# Tuning a minibinder for an actinomycete polyketide cyclase/dehydrase

The target is a polyketide cyclase/dehydrase from Actinomycetes.

Target sequence: MGAHSTNYAPLMKPMSFERTIAAPVESVWAALTDIPRRAELFSKIDVVEPLTDGPFGLGTRWRETRTVYGQSSSANVEVVELDAPHRFLTESVVGPRSTMEYVLLPARDGASTTVRVTSETTGGSLIYKIGEALGRSRITQCIVENNTQDLIDLAHDCESRRAS

Starting minibinder: SYSMDNPEYRAQLEFIPQLAKIVLSQELGPGGAELFHLEMDGPKLKLTFTDEASPEQREIARKKVAAVREAIA

Computed backbone of the complex, before any changes:
């Protein structure tokens, strides 16, 4: 897909991250979807501002601010697909446009849950050209670090609450 | 189209410092993020250094920023 042929092109290939959390799916879902508490739960999130009222659901929106290498950026995030308590898909714009799919897979005994996060980011032709000029490997490493830490933080919250 | 009147183009421009900061901070080694600052002035990407940035680190950063500036143009 050429830089001049579309409004959106992949900045990088889709990436998936997985972690098994020692908590039931309902507990993991409740923690993951507690939008007002996200900045407390996730160590890499500085600020969360809810943009919609009411319980988590289709069309829930919030603004999420992170600092990466001393540079702050904010994304407006919206839930665009939902199958509670097992799956939701978000769409966000930070500059590039991203989708994040969360799938929660309970173990057979119900005592643990595997969370799978799949990230896809697309940019306009300028962002694609900038990614080529910069080299995508370092951008990829940052995405890996952030998503891995987010899953560690989620697991810590869910597993600590269970042990209380 | 690629013009300052296009809000999609402007949104892409505004994200460039974040992408460049991510890449350069890693390329300059440990503590690299503290050695420089990036900002946009319209379509122009501006680079400044702290006194702690070595000549080698400055050269790495200048080459990368030049490539980004060429891609913007």
């Amino acid at each position: 897909m050429g830089a001049h042929s579309t409004n959106y092109a992949p900045l990088m290939k889709p990436m998936s991250f997985e972690r098994t959390i020692a908590a039931p799916v309902e507990s993991v879902w409740a923690a993951l979807t507690d939008i007002p508490r996200r900045a407390e739960l996730f160590s890499k999130i500085d600020v969360v501002e809810p943009l919609t009222d009411g319980p988590f659901g289709l069309g829930t929106r919030w603004r999420e601010t992170r600092t990466v290498y001393g540079q702050s950026s904010s994304a407006n995030v919206e839930v665009v697909e939902l199958d509670a308590p097992h799956r939701f898909l978000t769409e966000s714009v930070v500059g590039p446009r991203s989708t994040m799919e969360y799938v929660l897979l309970p173990a057979r005994d119900g005592a643990s849950t595997t969370v799978r996060v799949t990230s896809e980011t697309t940019g306009g032709s300028l962002i694609y050209k900038i990614g080529e000029a910069l080299g995508r490997s370092r951008i990829t490493q940052c995405i890996v670090e952030n998503n891995t830490q987010d899953l560690i933080d989620l697991a810590h919250d869910c597993e600590s609450r269970r042990a209380s | 189209s690629y013009s300052m009147d296009n809000p999609e183009y402007r949104a892409q421009l505004e994200f460039i410092p974040q992408l460049a900061k991510i890449v350069l901070s890693q390329e300059l080694g440990p503590g690299g993020a503290e050695l420089f600052h990036l900002e946009m002035d319209g379509p122009k990407l501006k680079l400044t250094f702290t006194d702690e940035a070595s000549p080698e680190q400055r050269e790495i950063a200048r080459k990368k920023v030049a490539a980004v500036r060429e891609a913007i143009a």

Nothing here is measured in a lab: every structure and every effect on binding is a computer prediction.

## Design 1

We begin by mutating the binder from Q to L at position 12 and T to R at position 48. Q12, on the first helix, lies against the target's G124, L126 and I127 and hydrogen-bonds to the backbone of the last two. T48 sits on a strand, with no lasting target contact. Is predicted binding lost?

No, it's gained. L12 gives up the hydrogen bonds but nestles among the target's G95, P96, L126 and I127, while R48 stays off the interface. Leucine plausibly suits this greasy patch better, though the mutations aren't tested separately. This becomes the parent sequence, which later designs build on and are compared with.

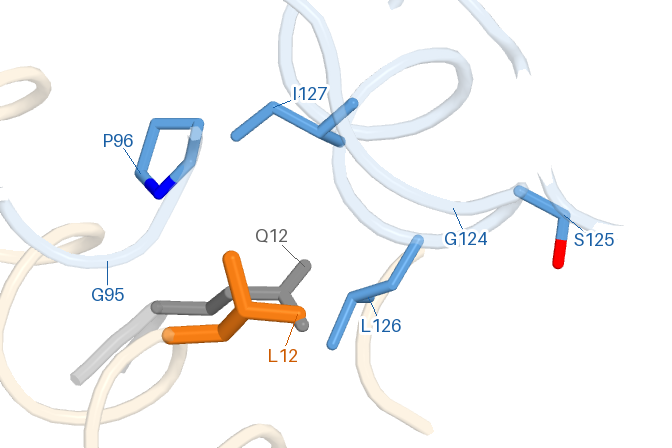
Q to L at position 12 near the target's G95, P96, L126 and I127, with the old side chain gray, the new one orange and target residues blue. Each close-up shows one of several predicted models, with close polar atoms joined by dashes; the text follows the consensus of the predictions, so the two can differ.

## Design 2

Next come Y to K at position 2 and E to D at position 27. Y2, in a loop, hydrogen-bonds to the target's S125 and touches L126, while E27, on the first helix, forms a salt bridge with the target's R138. Which direction does predicted binding move?

Nowhere; it stays flat. K2 loses the tyrosine's contacts and sits near the target's like-charged K129, apparently at little cost. The shorter D27 still pairs with R138. Neither mutation is kept.

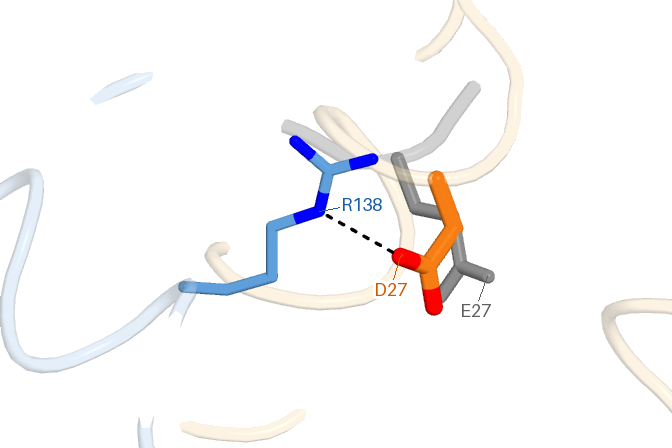
E to D at position 27, beside the target's R138.

## Design 3

E to D at position 27, the partner of the target's R138, now comes with E to K at position 34, a loop site with no steady target contact. Would you expect this to raise or lower binding?

Neither; it would likely leave binding unchanged. The salt bridge survives, and the reversed charge at position 34 is probably too detached from the target to matter. The parent sequence stands.

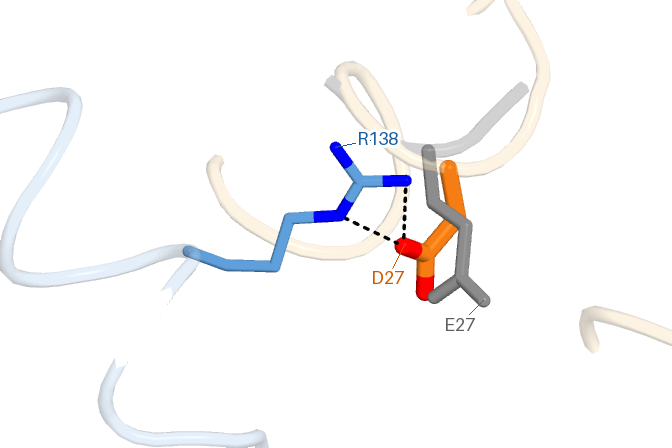
The target's R138 and the E to D mutation at position 27.

## Design 4

This design changes V to Q at position 23 and Q to N at position 26, both on the first helix. V23 rests on the target's L134 and R138. Q26 touches the target's Y69 and hydrogen-bonds to Q141 and the R138 backbone. Does predicted binding suffer?

Yes, it declines sharply. Q23 forms new hydrogen bonds along the target's S137 to I139, while N26 holds on to R138 but loses Y69 and Q141. Burying a polar amide where valine sat may cost more than those bonds repay, or asparagine may be too short. Both are discarded.

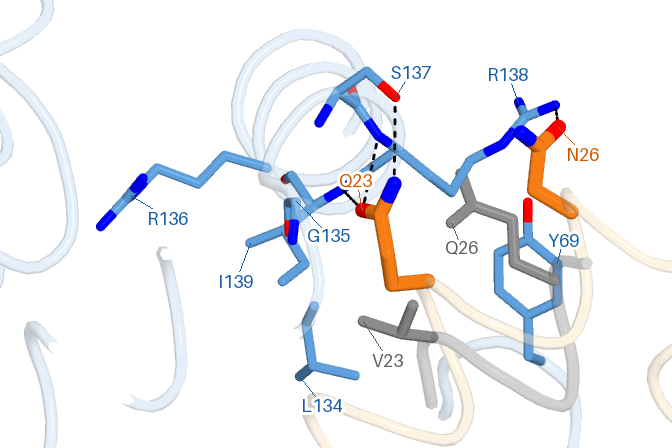
V to Q at position 23 and Q to N at position 26, with the target's Y69 and L134 through I139.

## Design 5

Here E to A at position 14 accompanies E to D at position 27. E14 is on the first helix but doesn't engage the target, whereas E27 pairs with the target's R138. Which way does modelled binding go?

It stays about level. A14 also makes no contact, and D27 maintains the salt bridge, so the charge at position 14 seems dispensable. We keep the parent sequence.

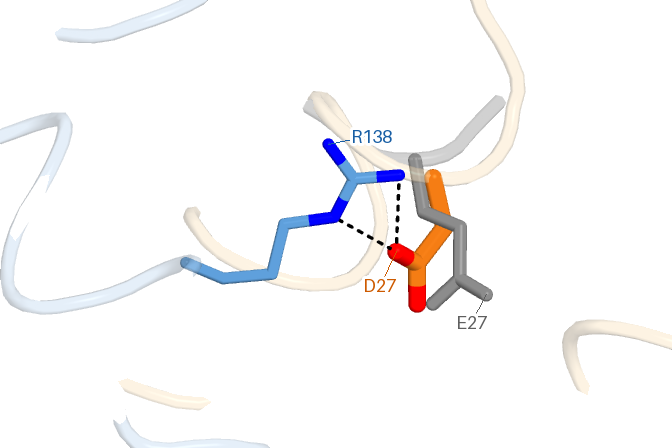
Position 27 changing from E to D, shown with the target's R138.

## Design 6

Now E to D at position 27, opposite the target's R138, is combined with R to E at position 62. R62, on the second helix, has no regular contact with the target. Should we expect stronger or weaker binding?

Neither, most likely. D27 again pairs with R138, and E62 stays clear of the target, which may be why flipping its charge does so little. Nothing carries forward.

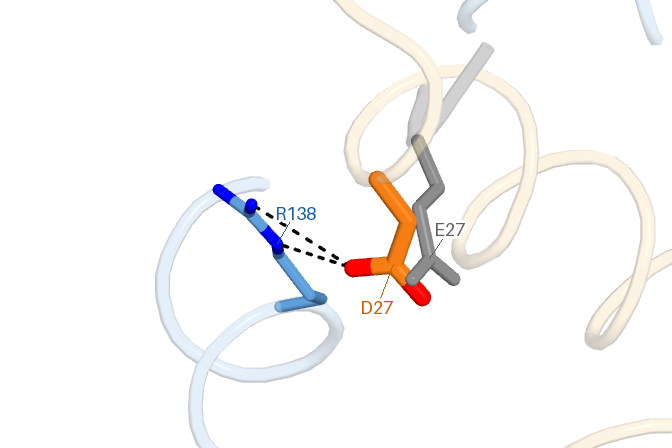
E to D at position 27, next to R138 of the target.

## Design 7

The mutations are P to L at position 17 and E to D at position 27. P17 sits within the first helix without a steady target contact, and E27 bridges to the target's R138. Is binding predicted to drop?

No, it improves. L17 doesn't engage the target either, but the binder's Q18 gains a hydrogen bond to the backbone of the target's S74, and its F15 meets the target's L11. Proline interrupts a helix's backbone hydrogen bonding, so replacing it may help the helix settle. Since D27 keeps the salt bridge and appears in several neutral designs, L17 is the likelier contributor, though it is never tried alone. Both enter the parent sequence.

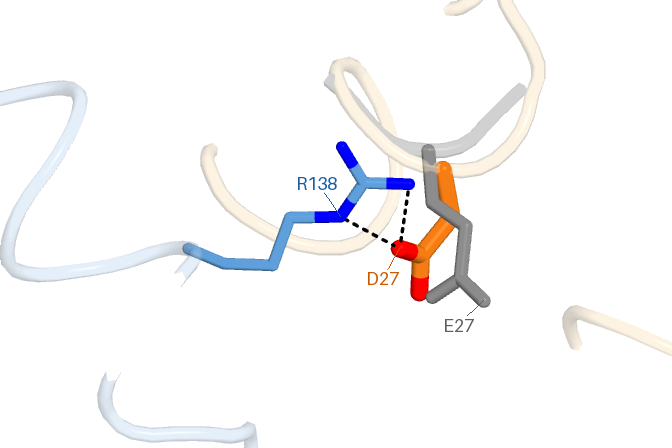
The E to D mutation at position 27, drawn with the target's R138.

## Design 8

Next are S to D at position 25 and A to Y at position 71. S25, on the first helix, touches the target's Y69 and hydrogen-bonds to its Q71. The binder's A71, on the second helix, lies against the target's K129. Where does predicted binding head?

Steeply downward. D25 keeps Y69 but loses the hydrogen bond, and Y71 spreads onto the target's A133. The missing bond could be responsible, as could a large ring wedged into a close approach. Neither mutation stays.

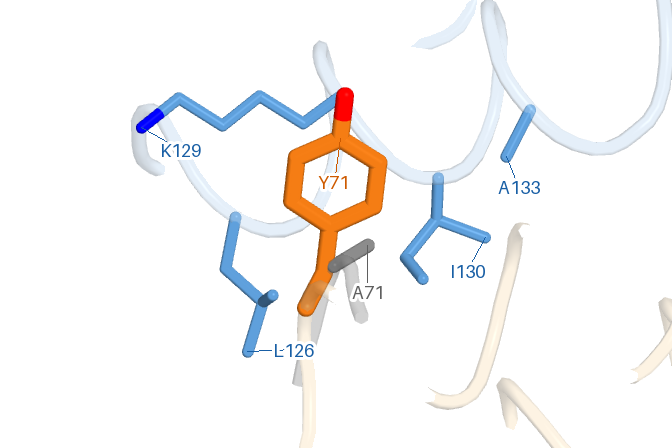
A to Y at position 71, with the target's L126, K129, I130 and A133.

## Design 9

This one makes I to Q at position 22 and F to V at position 36. I22, on the first helix, presses against the target's V68 and Q71, while F36, on a strand, only grazes that glutamine. Is binding expected to rise or fall?

Fall, most likely. Q22 keeps both neighbors, reaches the target's C142 and hydrogen-bonds to S73, while V36 loses touch. The site may prefer a nonpolar side chain, or shrinking F36 may loosen the binder's fold. The parent sequence remains.

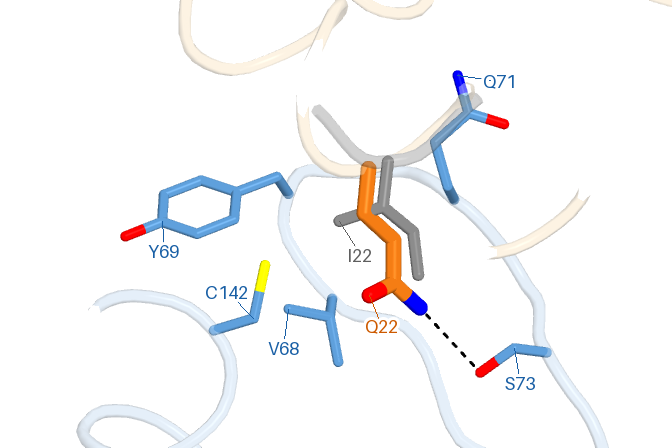
I to Q at position 22, among the target's V68, Y69, Q71, S73 and C142.

## Design 10

Two first-helix neighbors change: Q to D at position 18 and L to A at position 19. Q18 bonds to the backbone of the target's S74, and L19 contacts the target's L11, L134 and I139. Is any predicted binding lost?

No, it's about preserved. D18 merely brushes the target's S73, and A19 hardly reaches L134. The contacts don't explain why giving up so much costs so little. With no gain, the design is set aside.

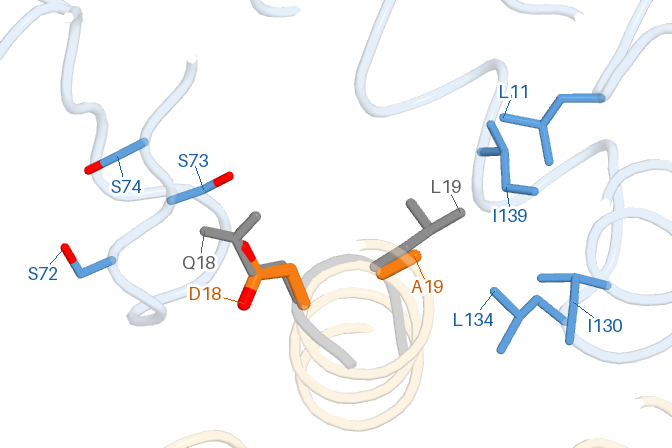
Q to D at position 18 and L to A at position 19, near the target's L11, S73, S74, L134 and I139.

## Design 11

Here we have L to V at position 12 and Q to W at position 18. L12 sits against the target's P96, L126 and I127, and Q18 bonds to the target's S74. Which direction does computed binding take?

Downward. V12 touches the target's G95 and L126 but misses P96 and I127, while W18 shifts to S73. Valine may be too short for the patch, though the bulky tryptophan could share the blame. Both are dropped.

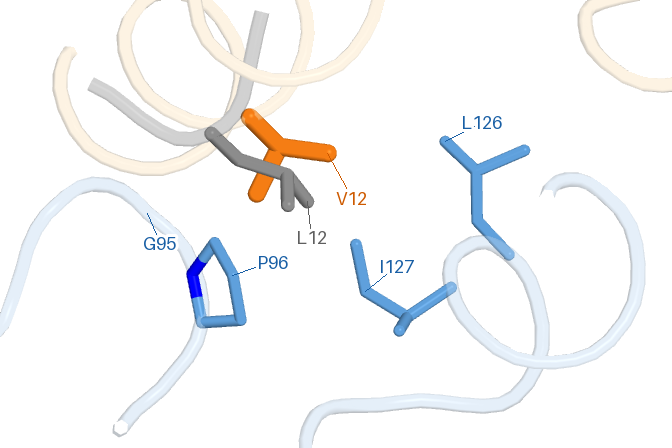
L to V at position 12, with the target's G95, P96, L126 and I127.

## Design 12

This design pairs I to N at position 22 with A to I at position 71. I22 contacts the target's V68 and Q71, and the binder's A71 meets the target's K129. Would that be expected to raise or lower binding?

Lower it, most likely by a lot. The binder can no longer be placed reliably on the target, so there are no new contacts to read. A polar residue at 22 and extra bulk at 71 both echo earlier losses, and either might be at fault. The parent sequence holds.

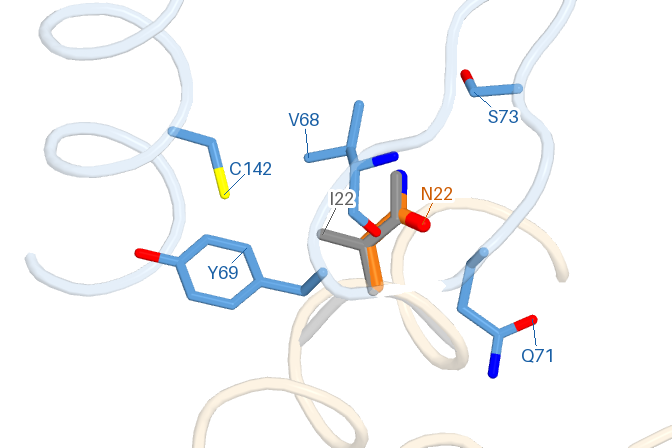
I to N at position 22, overlaid on the parent sequence's pose near the target's V68, Y69, Q71, S73 and C142.

## Design 13

Next come Y to S at position 2 and K to N at position 21. Y2 leans on the target's L126, and K21, on the first helix, on the target's Q71. Does predicted binding weaken?

No, it holds about steady. S2 lets go of the target, while N21 still touches Q71. Neither the tyrosine ring nor the lysine's charge seems essential, but the mutations aren't adopted.

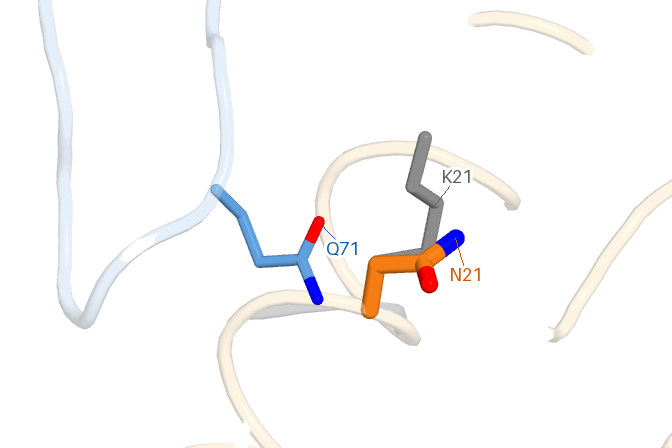
K to N at position 21, beside the target's Q71.

## Design 14

The mutations are F to I at position 15 and L to Q at position 19, both on the first helix. F15 contacts the target's L11, P96 and I127, and L19 the target's L11, L134 and I139. How does predicted binding move?

It goes down. I15 reaches only G95 and P96, and Q19 skims L134 and I139. Since alanine at 19 is tolerated in design 10, lost bulk there is an unlikely explanation. Losing the aromatic ring, or putting an amide among greasy residues, fits better. Neither is retained.

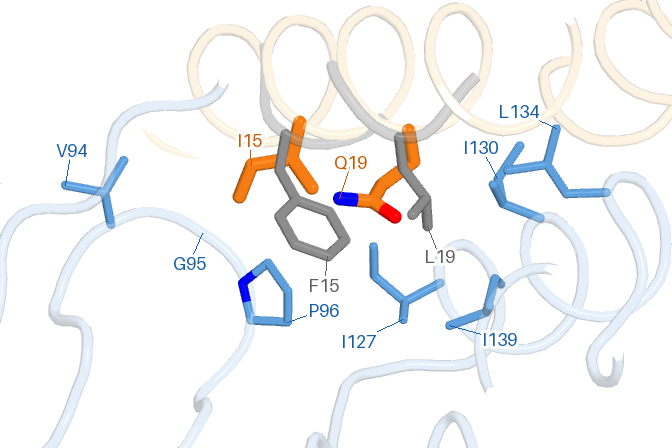
F to I at position 15 and L to Q at position 19, with the target's G95, P96, I127, L134 and I139.

## Design 15

Now it's L to P at position 19 and A to M at position 71. L19 meets the target's L11, L134 and I139, and A71 its K129. Should binding be expected to strengthen or weaken?

Weaken, most likely by a wide margin. P19 keeps only a faint contact with L134, while M71 stays on K129. Proline probably distorts the helix in a way alanine doesn't, and methionine may add crowding. We stay with the parent sequence.

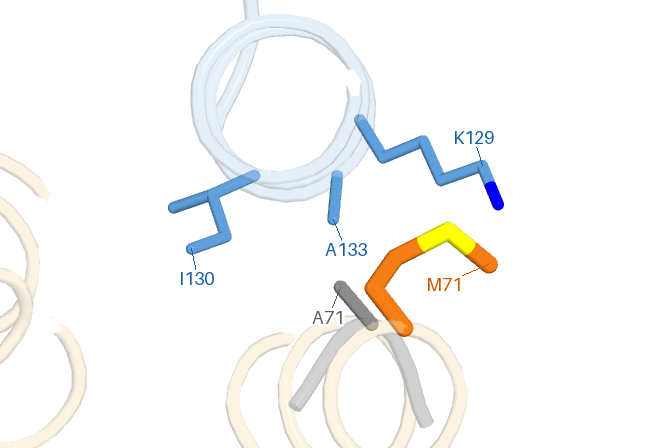
A to M at position 71, near the target's K129, I130 and A133.

## Design 16

This design makes Q to A at position 18 and A to E at position 71. Q18 hydrogen-bonds to the target's S74, and A71 lies by the target's positively charged K129. Is predicted binding lost?

Yes, it declines. A18 makes no steady contact, and E71 touches K129 without forming a salt bridge. Design 10 loses the S74 bond harmlessly, so suspicion falls more on the larger residue at 71. Both mutations are left behind.

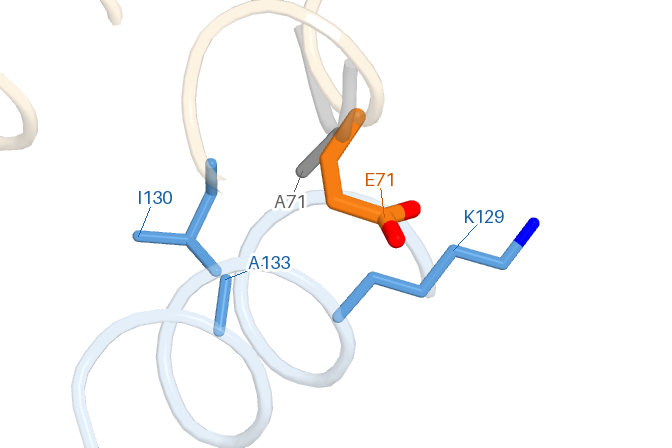
A to E at position 71, with the target's K129, I130 and A133.

## Design 17

Two first-helix residues change: A to P at position 11 and I to F at position 16. A11 grazes the target's V94 and G95, while I16 rests on the target's L126 and I130. Which way does predicted binding shift?

Downward. P11 makes the same faint contacts, and F16 keeps I130 but loses L126. The ring may fit less snugly, or proline may strain the helix. The parent sequence is unchanged.

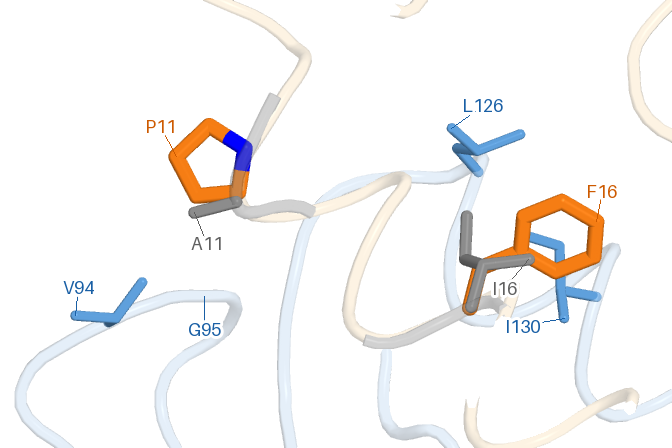
A to P at position 11 and I to F at position 16, near the target's V94, G95, L126 and I130.

## Design 18

Here the mutations are I to L at position 16 and A to I at position 20. I16 contacts the target's L126 and I130, and A20, a helical turn along, just reaches the target's L134. Would you expect them to raise or lower binding?

Lower it, most likely. L16 keeps both partners and I20 presses on L134, but the binder's Y2 and L12 come away from the target's L126. The altered shapes may nudge the helix out of position, so neither mutation is kept.

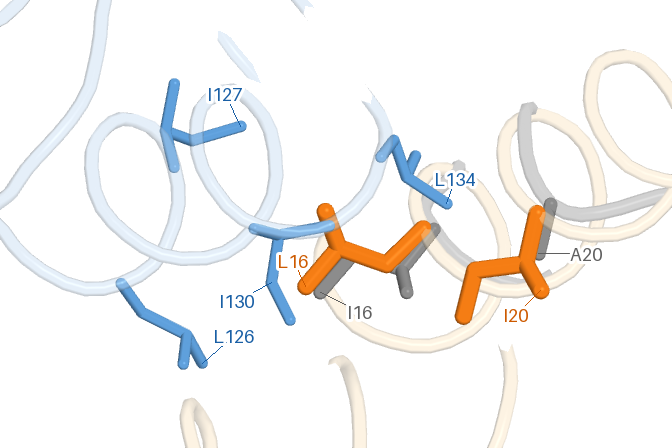
I to L at position 16 and A to I at position 20, with the target's L126, I127, I130 and L134.

## Design 19

On the second helix, we change K to L at position 64 and A to F at position 71. K64 lies along the target's L134 and hydrogen-bonds to its backbone, while A71 touches the target's K129. Does modelled binding fall?

Yes, it declines. L64 still contacts L134 but cannot make that bond. F71 extends to the target's A133, which the binder's A67 loses. The missing bond, crowding by the ring, or both could explain the drop, and the design is not adopted.

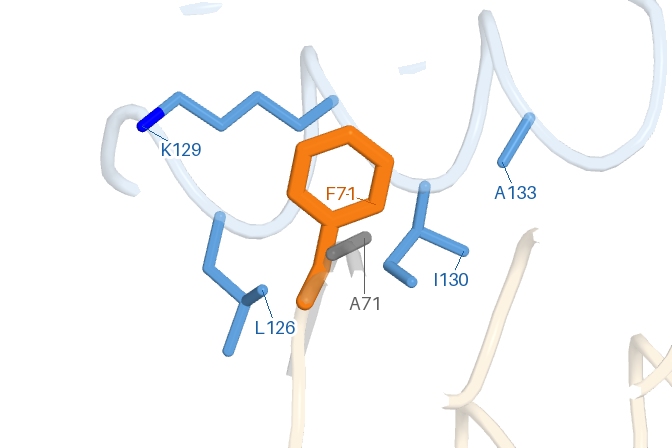
A to F at position 71, among the target's L126, K129, I130 and A133.

## What the target wants from a binder

The best sequence is design 7, with a confidently modelled interface and predicted binding far better than at the start. It carries Q to L at position 12, P to L at position 17, E to D at position 27 and T to R at position 48.

Final minibinder: SYSMDNPEYRALLEFILQLAKIVLSQDLGPGGAELFHLEMDGPKLKLRFTDEASPEQREIARKKVAAVREAIA

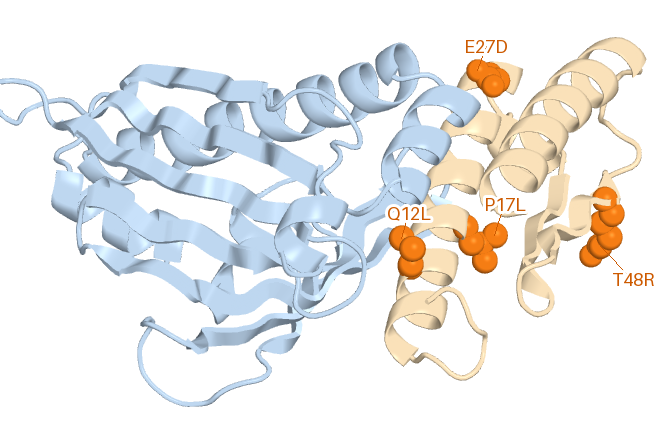
The final complex, with the target pale blue, the binder pale orange and side chains that differ from the start as orange spheres.

Mutations always come in pairs here, so single-position preferences are inferences. The predictions favor a first helix with a nonpolar face: L12, F15 and I16 against the target's P96, L126, I127 and I130, I22 against its V68, and V23 against its L134. The binder's L19 belongs to that face too, though alanine is tolerated alongside D18.

Around the edge, they favor keeping the binder's S25, Q26 and K64, which hydrogen-bond to the target's Q71, R138 and L134, respectively. Either acidic residue at position 27 can pair with R138. Binder positions 2, 14, 21, 34 and 62 look forgiving.

The predictions disfavor proline at binder positions 11, 17 and 19, polar amides at 19, 22 and 23, and reshaping I16, even where new contacts appear. They also favor leaving binder position 71 small, since every design with something larger than alanine there is predicted to bind worse.